# A nanobody against a Bacteroidota BFN domain

The surface we followed belonged to a BFN domain-containing protein from Bacteroidota. It was made of one face of a helix, the strands beside it and a little neighboring loop, and the binder, a nanobody, covered it with its three CDR loops.

Target sequence: MSEKIQLNIIGLTTGHSQKNSYTLILGEVEGDLKLPVVIGSYEAQSIALVIEGLKPQRPLTHDLMFDLIEKYDVVLKEVVIDNLVEGVFYAKLITEREGITFDIDSRTSDAIALALRANCPIYTYKNILDDAGIIYEKEVSEPEAPQHKKESKPKSSKNDLSTLSIEKLNLELEKAIQVEDYDKAALIRDEINKRV

Starting nanobody: QVQLQESGGGLVQAGGSLRLSCTYSGQIFVISNVGWFRQAPGKERETVATIHMMFGKTQYADAVKGRFTISRDNAKDTVYLEMNSLKPEDTAVYYCASRRFGSPTKEFDNWGQGTQVTVSS

This is the structural model for those sequences.
Amino acid sequence: MSEKIQLNIIGLTTGHSQKNSYTLILGEVEGDLKLPVVIGSYEAQSIALVIEGLKPQRPLTHDLMFDLIEKYDVVLKEVVIDNLVEGVFYAKLITEREGITFDIDSRTSDAIALALRANCPIYTYKNILDDAGIIYEKEVSEPEAPQHKKESKPKSSKNDLSTLSIEKLNLELEKAIQVEDYDKAALIRDEINKRV
Amino acid sequence: QVQLQESGGGLVQAGGSLRLSCTYSGQIFVISNVGWFRQAPGKERETVATIHMMFGKTQYADAVKGRFTISRDNAKDTVYLEMNSLKPEDTAVYYCASRRFGSPTKEFDNWGQGTQVTVSS
């Protein structure tokens, strides 16, 4: 059983190798650890719109989802990033309706987009933060290199699919689909099919 | 923190062109907007142009609209100000500044050192 740790949103940055992805930087509210989470561009846009106080002319998907939650008298109490499996973060929405609590599985990006609209806290567990958290040095002497060389990224070449196991290929496929990188997903699926 | 470094200033004749560069480094994931500002002697600093780093939305001062263009190159971590049809009244120190993602005041809170632009008549 691991301690719940509250996070806040620190920033967003463009992924180096992907046009359809961003890295969302979450930070401990009471600490120096940062949690980098790769998310899709549409989900990053949804998050950034709320953080920046920008309101689109028409409701986007997460606006609509939150409207439905409210119209049906559901309370989003909190969101929890509760698992990390080979670079894929899992989250759950802790909801309540008429005194009954439901835990709903969610991508981390969607959970955060909804948490911002609900103005509810965002948590993770200490063990996840210890496994995937990093410290961005705030040294007064040097700007840090933006090349984040943490072990949270696989060490293998990202374009050499032939060296990955079937288990790794399936995990990479799930990641590519999660960020809607369907070109990469097709390459991974083709490699998996070669091995059958 | 974020560091900003301007370059490209200098002396140019009226009607000429100049391109300023602002290179940003450090914890760049905190940057939501970059802007160019200018201050002429005896005057208050004024906004010239801004760009939102994710959405690409730009804003321009009326005095420069149609003559100046702000743009970004994320591969080089650089924002440009292309200045065309320069006038003597464009003479000023030009500053690059950034605004932090989610800033409640929406103020530009991180500034470069400035680069001089002088437009001779």
């Amino acid at each position: 059983m691991s301690e719940k740790i509250q996070l806040n949103i620190i920033g967003l940055t463009t992924g180096h190798s992907q046009k359809n992805s961003y890295t969302l930087i979450l930070g401990e509210v009471e600490g120096d650890l940062k949690l980098p989470v790769v998310i899709g561009s549409y989900e990053a846009q949804s998050i950034a719109l709320v953080i920046e106080g920008l309101k689109p002319q028409r409701p986007l998907t997460h606006d609509l989802m939150f409207d439905l939650i409210e119209k049906y008298d559901v309370v989003l109490k909190e969101v929890v990033i509760d698992n990390l499996v080979e670079g894929v973060f899992y989250a759950k929405l802790i909801t309540e309706r008429e005194g009954i609590t439901f835990d709903i599985d969610s991508r981390t990006s969607d959970a955060i987009a909804l948490a911002l609209r609900a103005n509810c806290p965002i948590y993770t567990y200490k063990n996840i933060l210890d496994d995937a958290g990093i410290i961005y040095e705030k040294e007064v002497s040097e700007p840090e290199a933006p090349q984040h060389k943490k072990e949270s990224k696989p060490k293998s070449s990202k374009n050499d699919l032939s060296t990955l196991s079937i288990e790794k290929l399936n995990l990479e496929l799930e990641k590519a689909i999660q960020v809607e990188d369907y070109d990469k997903a097709a390459l991974i699926r083709d490699e998996i099919n070669k091995r059958v | 923190q974020v560091q900003l470094q301007e370059s490209g200033g200098g002396l140019v004749q009226a009607g000429g062109s100049l391109r300023l560069s602002c290179t940003y480094s450090g914890q760049i994931f905190v940057i939501s907007n970059v802007g160019w500002f200018r201050q002429a002697p005896g005057k208050e600093r004024e906004t010239v142009a801004t760009i939102h780093m994710m959405f690409g939305k730009t804003q321009y001062a009326d005095a420069v609209k149609g003559r100046f263009t702000i743009s970004r190159d994320n591969a080089k971590d650089t924002v440009y100000l292309e200045m065309n049809s320069l006038k003597p009244e464009d003479t000023a120190v030009y500053y690059c500044a950034s605004r932090r993602f989610g800033s409640p005041t929406k103020e530009f809170d991180n500034w470069g050192q400035g680069t001089q632009v002088t437009v001779s008549s």

All structures and outcomes came from computation, with no assay behind them. Residues were numbered sequentially along each chain, not by an antibody scheme.

At the start, the binder's Phe29 in CDR1 lay over the target's strands. Met54 and Phe55 in CDR2 rested against the helix, while Phe101 in CDR3 spanned strand and helix. The binder's Arg99 and Gly102 made polar contacts with the target's Glu52. A script chose the replacements, and each step was built on and compared with the working design, the best one up to that point.

## Step 1: p.Gly26Asp + p.Phe55Leu

The pair p.Gly26Asp + p.Phe55Leu was strongly disfavored by the calculation. The binder's Gly26, in CDR1, had made no lasting contact, whereas Phe55 had lain against the target's Gln45, Ala48, Leu49 and Leu54. The variant could not be placed reliably. Losing the ring may have mattered, as may losing glycine's flexibility, but this step could not separate them.

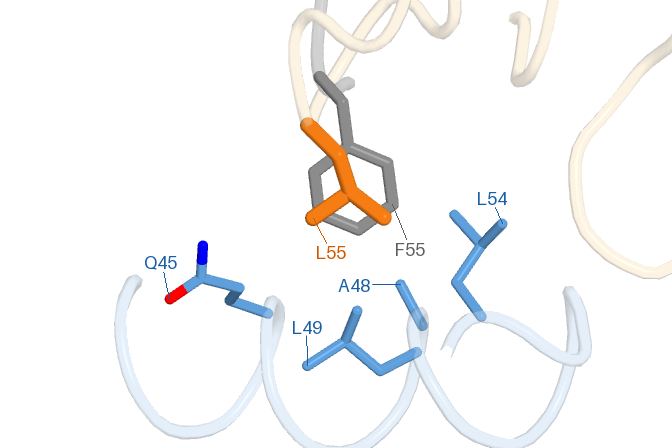
The p.Phe55Leu replacement beside target Gln45, Ala48, Leu49 and Leu54, with the old side chain gray, the new one orange and the target's residues blue. These views use one predicted model apiece and draw its polar contacts as dashes; some don't hold up in repeat predictions, and the text doesn't count them.

## Step 2: p.Phe55Ser

With p.Phe55Ser, predicted affinity was far lower. No trustworthy arrangement of the complex emerged. A small polar serine presumably could not cover the largely nonpolar patch that the phenyl ring had occupied.

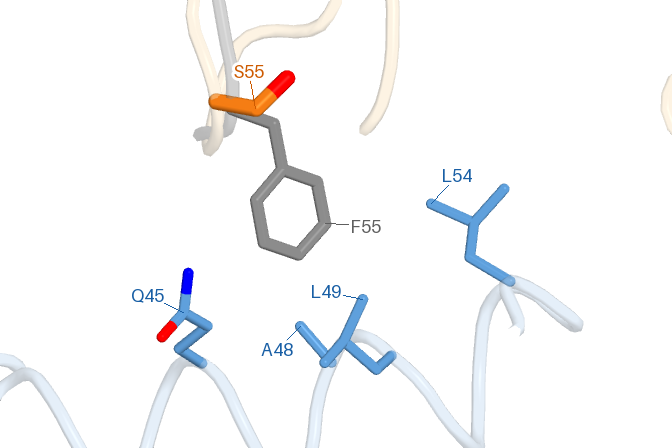
The p.Phe55Ser variant laid onto the earlier pose, near target Gln45, Ala48, Leu49 and Leu54.

## Step 3: p.Phe55Tyr

The p.Phe55Tyr variant ranked far lower. Tyrosine kept the ring and added only a hydroxyl, yet the binder's position became uncertain. Perhaps the site beside the target's Leu49 and Leu54 offered that hydroxyl neither room nor a hydrogen-bond partner.

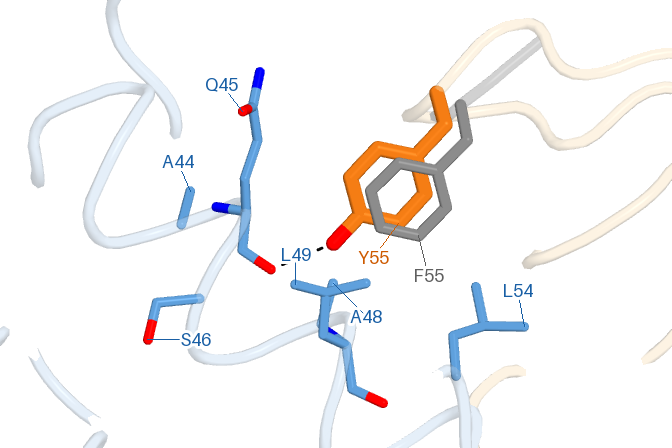
The p.Phe55Tyr replacement with target Ala44, Gln45, Ser46, Ala48, Leu49 and Leu54.

## Step 4: p.His52Ser

The calculation disfavored p.His52Ser. The binder's His52, in CDR2, had only grazed the target's Glu52. Serine made no consistent contact, and the nanobody settled differently. So light a contact hardly explained the loss, though histidine may have helped support the loop.

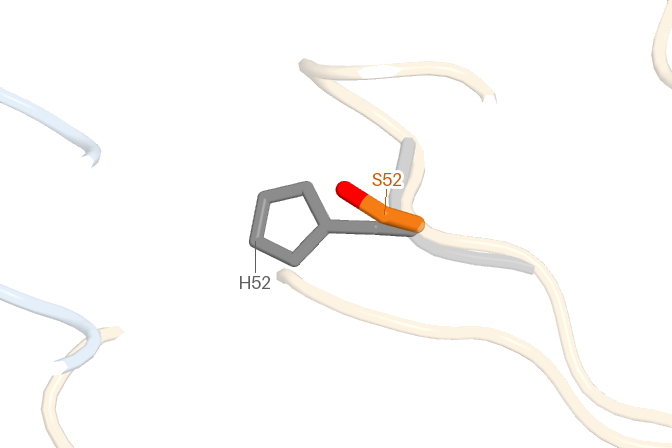
The p.His52Ser replacement, with the old binder laid onto the new pose and no target residue close enough to draw.

## Step 5: p.Phe55Ala

Predicted affinity fell steeply with p.Phe55Ala. The model gave no dependable placement. Alanine was nonpolar, but a lone methyl group probably could not reach across from the target's helix to its Leu54.

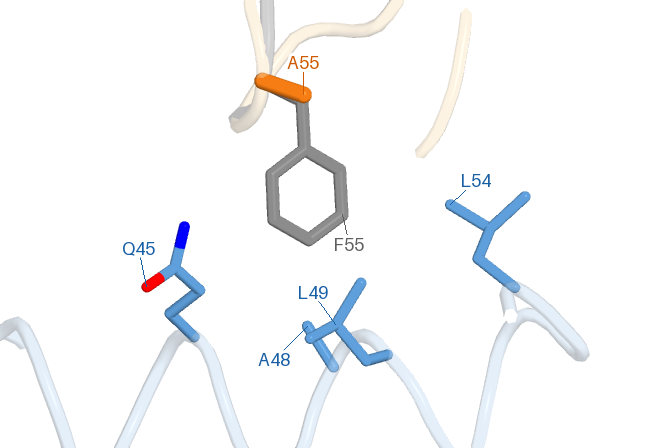
The p.Phe55Ala variant laid onto the earlier pose, beside target Gln45, Ala48, Leu49 and Leu54.

## Step 6: p.Phe55Ile

The p.Phe55Ile replacement ranked well below the working design, a large drop. Isoleucine offered real hydrophobic bulk, but the complex was still left unresolved. Its branch next to the backbone likely made it a poor substitute for a long, flat ring.

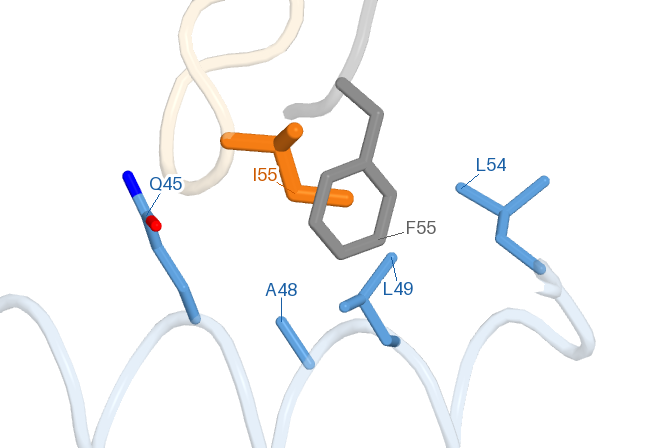
The p.Phe55Ile replacement facing target Gln45, Ala48, Leu49 and Leu54.

## Step 7: p.Phe55Leu

On its own, p.Phe55Leu ranked lower. Leucine kept the contacts with the target's Gln45, Ala48 and Leu49 but no longer reached Leu54. The binder moved, its Asn74 gaining a hydrogen bond to target Thr14 and its Phe101 losing contact with target Glu52. Leucine thus seemed to fill only part of the ring's site. The loss was milder than in step 1, suggesting that Asp26 had added a cost there.

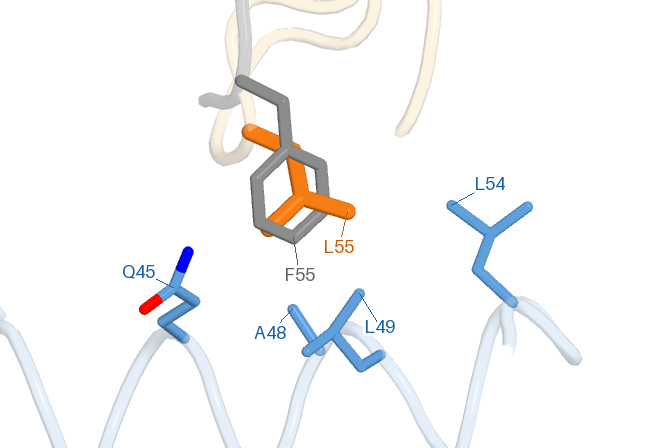
The p.Phe55Leu replacement against target Gln45, Ala48, Leu49 and Leu54.

## Step 8: p.Phe101Val

The calculation came down heavily against p.Phe101Val. The binder's Phe101 had linked the target's Gly11 and Leu12 on the strand with Ala48, Ile51 and Glu52 on the helix. With valine, no reliable complex was modelled. That short, branched side chain probably lacked the reach to span the two.

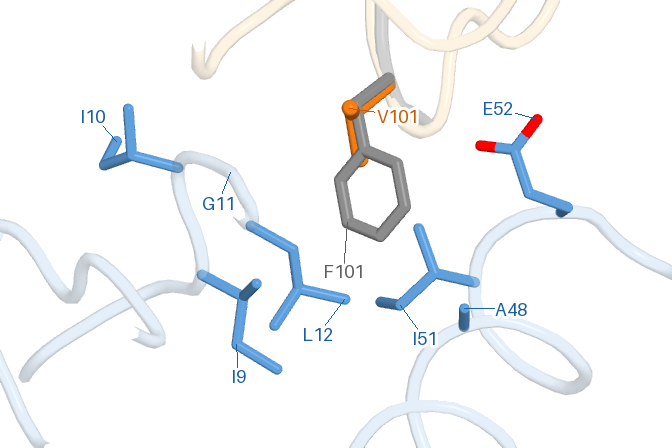
The p.Phe101Val variant laid onto the earlier pose, among target residues including Gly11, Leu12, Ala48, Ile51 and Glu52.

## Step 9: p.Phe55Thr

For p.Phe55Thr, predicted affinity was much lower. The binder again had no clear position. Threonine was short, branched and polar, all plausible handicaps on the patch around the target's Leu49 and Leu54.

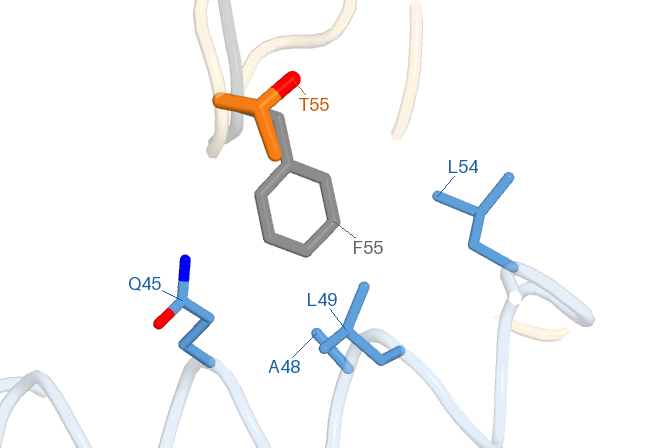
The p.Phe55Thr variant laid onto the earlier pose, next to target Gln45, Ala48, Leu49 and Leu54.

## Step 10: p.Phe29Leu + p.Met54Leu

Together, p.Phe29Leu + p.Met54Leu ranked lower. The binder's Phe29 had touched the target's Ile10, Thr13, Ile25 and Tyr136, with a backbone hydrogen bond to Leu12. Its Met54 had nestled against target Tyr22, Ala44, Gln45 and Ala48. The new contacts could not be read with confidence. Leucine has neither the ring's breadth nor methionine's flexibility, so either replacement could have been responsible.

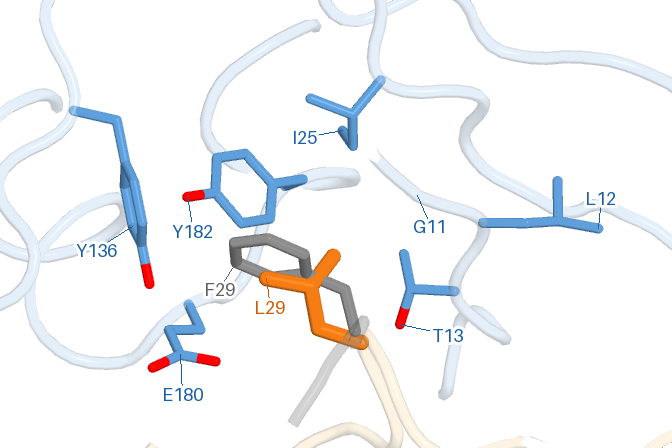
The p.Phe29Leu replacement with target residues including Leu12, Thr13, Ile25 and Tyr136.

## Step 11: p.Ser32Tyr

The p.Ser32Tyr replacement was disfavored by the calculation. The binder's Ser32, in CDR1, had just brushed the target's Glu52, and with tyrosine the docking became doubtful. A bulky ring may have crowded a space suited to a small residue.

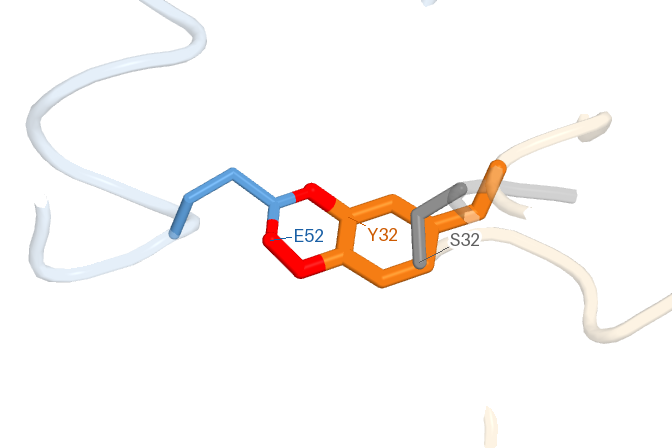
The p.Ser32Tyr replacement near target Glu52.

## Step 12: p.Phe29Arg + p.Lys106His

Predicted affinity was lower with p.Phe29Arg + p.Lys106His. In a rearranged complex, the binder's Arg29 kept only the contact with target Thr13, losing the other packing and the backbone bond to Leu12. In CDR3, His106 gave up lysine's faint contact with target Glu52. The thinner coverage of the strands was a plausible cause, although neither replacement was tested alone.

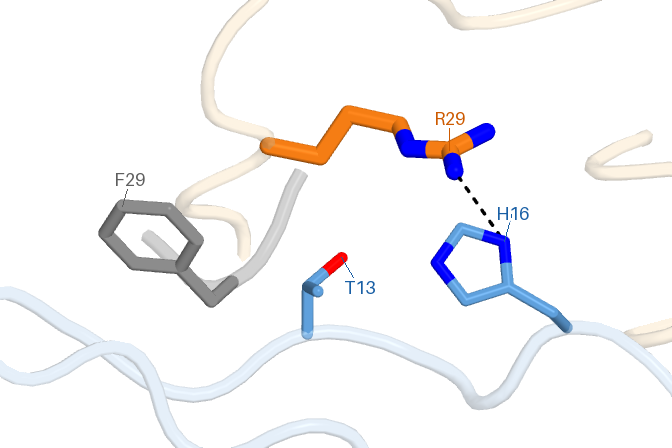
The p.Phe29Arg replacement near target Thr13 and His16, with the old binder laid onto the new pose.

## Step 13: p.Arg99Phe + p.Gly102Tyr

The combination p.Arg99Phe + p.Gly102Tyr ranked below the working design. Both binder positions had engaged the target's Glu52, Arg99 through a salt bridge and Gly102 through a backbone hydrogen bond. The variant had no credible placement. Two new rings may have crowded CDR3, or the loop may have needed glycine's freedom to bend; their shares remained unknown.

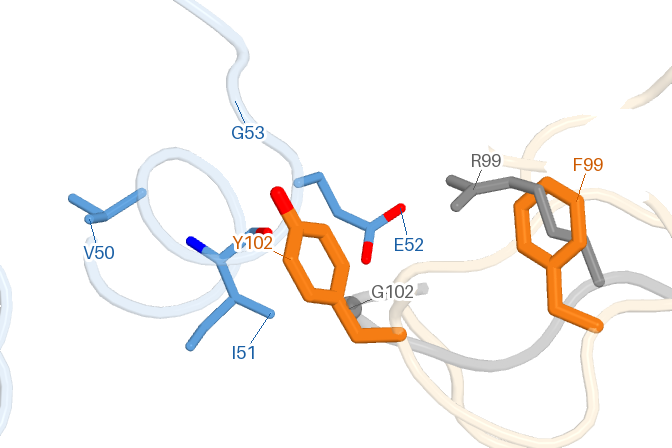
The p.Arg99Phe + p.Gly102Tyr variant laid onto the earlier pose, beside target Val50, Ile51, Glu52 and Gly53.

## Step 14: p.Gly26Tyr + p.His52Arg

The calculation strongly disfavored p.Gly26Tyr + p.His52Arg. The binder's Gly26 had stayed clear of the target, and its His52 had been at the fringe of target Glu52. Arginine might have been expected to pair with that acid, but no convincing complex appeared. The old contacts did not explain so large a loss or show which replacement caused it.

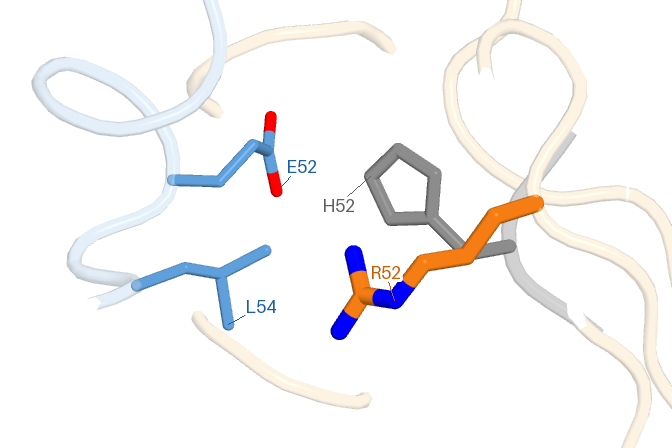
The p.His52Arg replacement with target Glu52 and Leu54.

## Step 15: p.Lys57Ile

With p.Lys57Ile, predicted affinity was higher. The binder's Lys57, in CDR2, had made no persistent contact, while isoleucine leaned against the target's Leu54. This apparently extended the hydrophobic patch that Phe55 already covered. Ile57 was carried forward into the new working design.

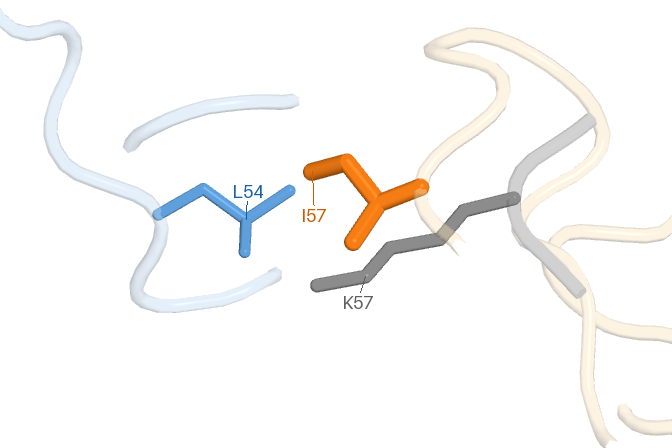
The p.Lys57Ile replacement beside target Leu54.

## Step 16: p.Arg99Ile

The p.Arg99Ile variant ranked about level with the working design. The salt bridge to the target's Glu52 disappeared, and isoleucine found no regular partner, but the binder's His52 gained a hydrogen bond to that glutamate. The new bond may have compensated, or the salt bridge may have contributed little. The working design kept Arg99.

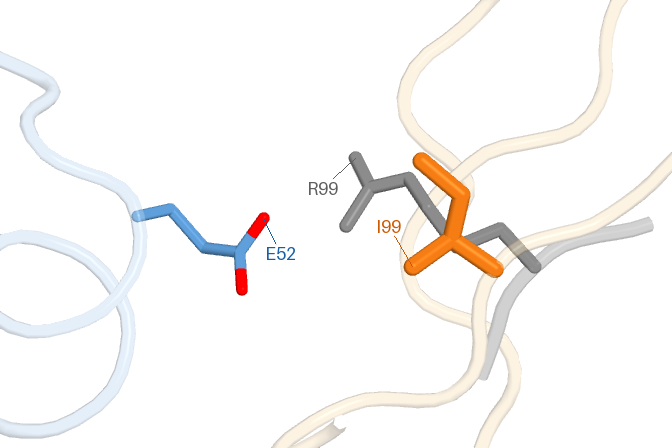
The p.Arg99Ile replacement near target Glu52.

## Step 17: p.Arg99Tyr + p.Phe101Leu

The pair p.Arg99Tyr + p.Phe101Leu was favored by the calculation. The binder's Tyr99 lost the salt bridge and made no stable contact of its own. Leu101 no longer touched target Gly11 but kept Leu12, Ala48, Ile51 and Glu52, reaching further than valine could. Relative to the working design, the binder's Ser32, His52 and Gly102 backbone gained hydrogen bonds to target Glu52. The pair may have let these groups settle around the acid, though neither replacement could be credited alone. Both were carried forward.

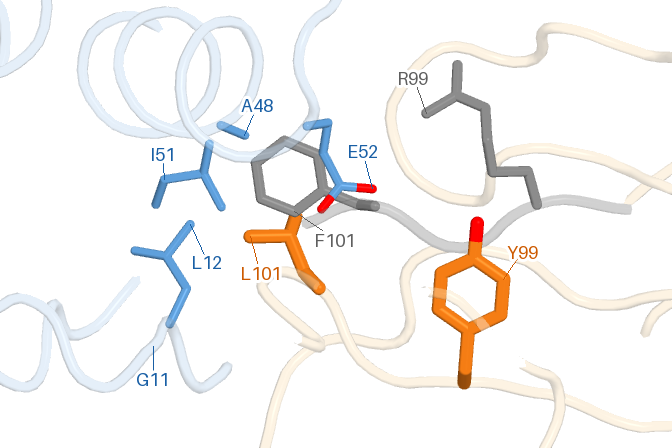
The p.Arg99Tyr + p.Phe101Leu replacements with target Gly11, Leu12, Ala48, Ile51 and Glu52.

## The design with p.Lys57Ile + p.Arg99Tyr + p.Phe101Leu

The best design overall carried these three replacements. It ranked far higher than the starting nanobody, and its interface was predicted with confidence.

Final nanobody: QVQLQESGGGLVQAGGSLRLSCTYSGQIFVISNVGWFRQAPGKERETVATIHMMFGITQYADAVKGRFTISRDNAKDTVYLEMNSLKPEDTAVYYCASYRLGSPTKEFDNWGQGTQVTVSS

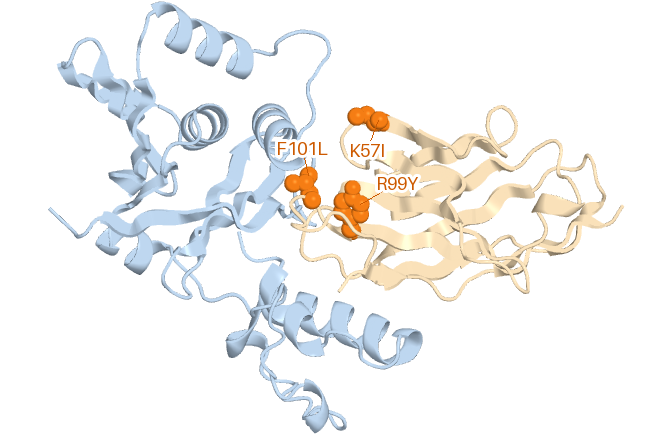
The whole final complex, with the target pale blue, the binder pale orange and the side chains that differed from the start as orange spheres.

## What this target asked of a binder

The predictions favored nonpolar side chains of the right shape along the target's helix. Binder position 55 did best with phenylalanine, covering target Gln45, Ala48, Leu49 and Leu54; smaller residues, aliphatic ones and even tyrosine ranked lower. Beside it, Ile57 added contact with target Leu54, and the binder's Met54 met target Tyr22, Gln45 and Ala48. Position 101 appeared to need enough hydrophobic reach to join strand and helix, supplied by phenylalanine or, alongside Tyr99, by leucine.

On the target's strands, the final binder's Phe29 covered Ile10, Gly11 and Thr13. Its Val30 now made the backbone bond to target Leu12, and its Arg100 bonded to the backbone of target Ile10. Phe29 and Met54 looked worth keeping, although they were only ever changed in pairs.

Around the target's Glu52, the favored design used hydrogen bonds from the binder's Ser32, His52 and Gly102 backbone, while Lys106 bonded to the glutamate's backbone. The Arg99 salt bridge was dispensable in the predictions. The calculation argued for avoiding any tested substitute for Phe55, valine at 101, tyrosine at 32 and serine at 52 and, less certainly, for leaving the binder's Gly26 and Gly102 alone.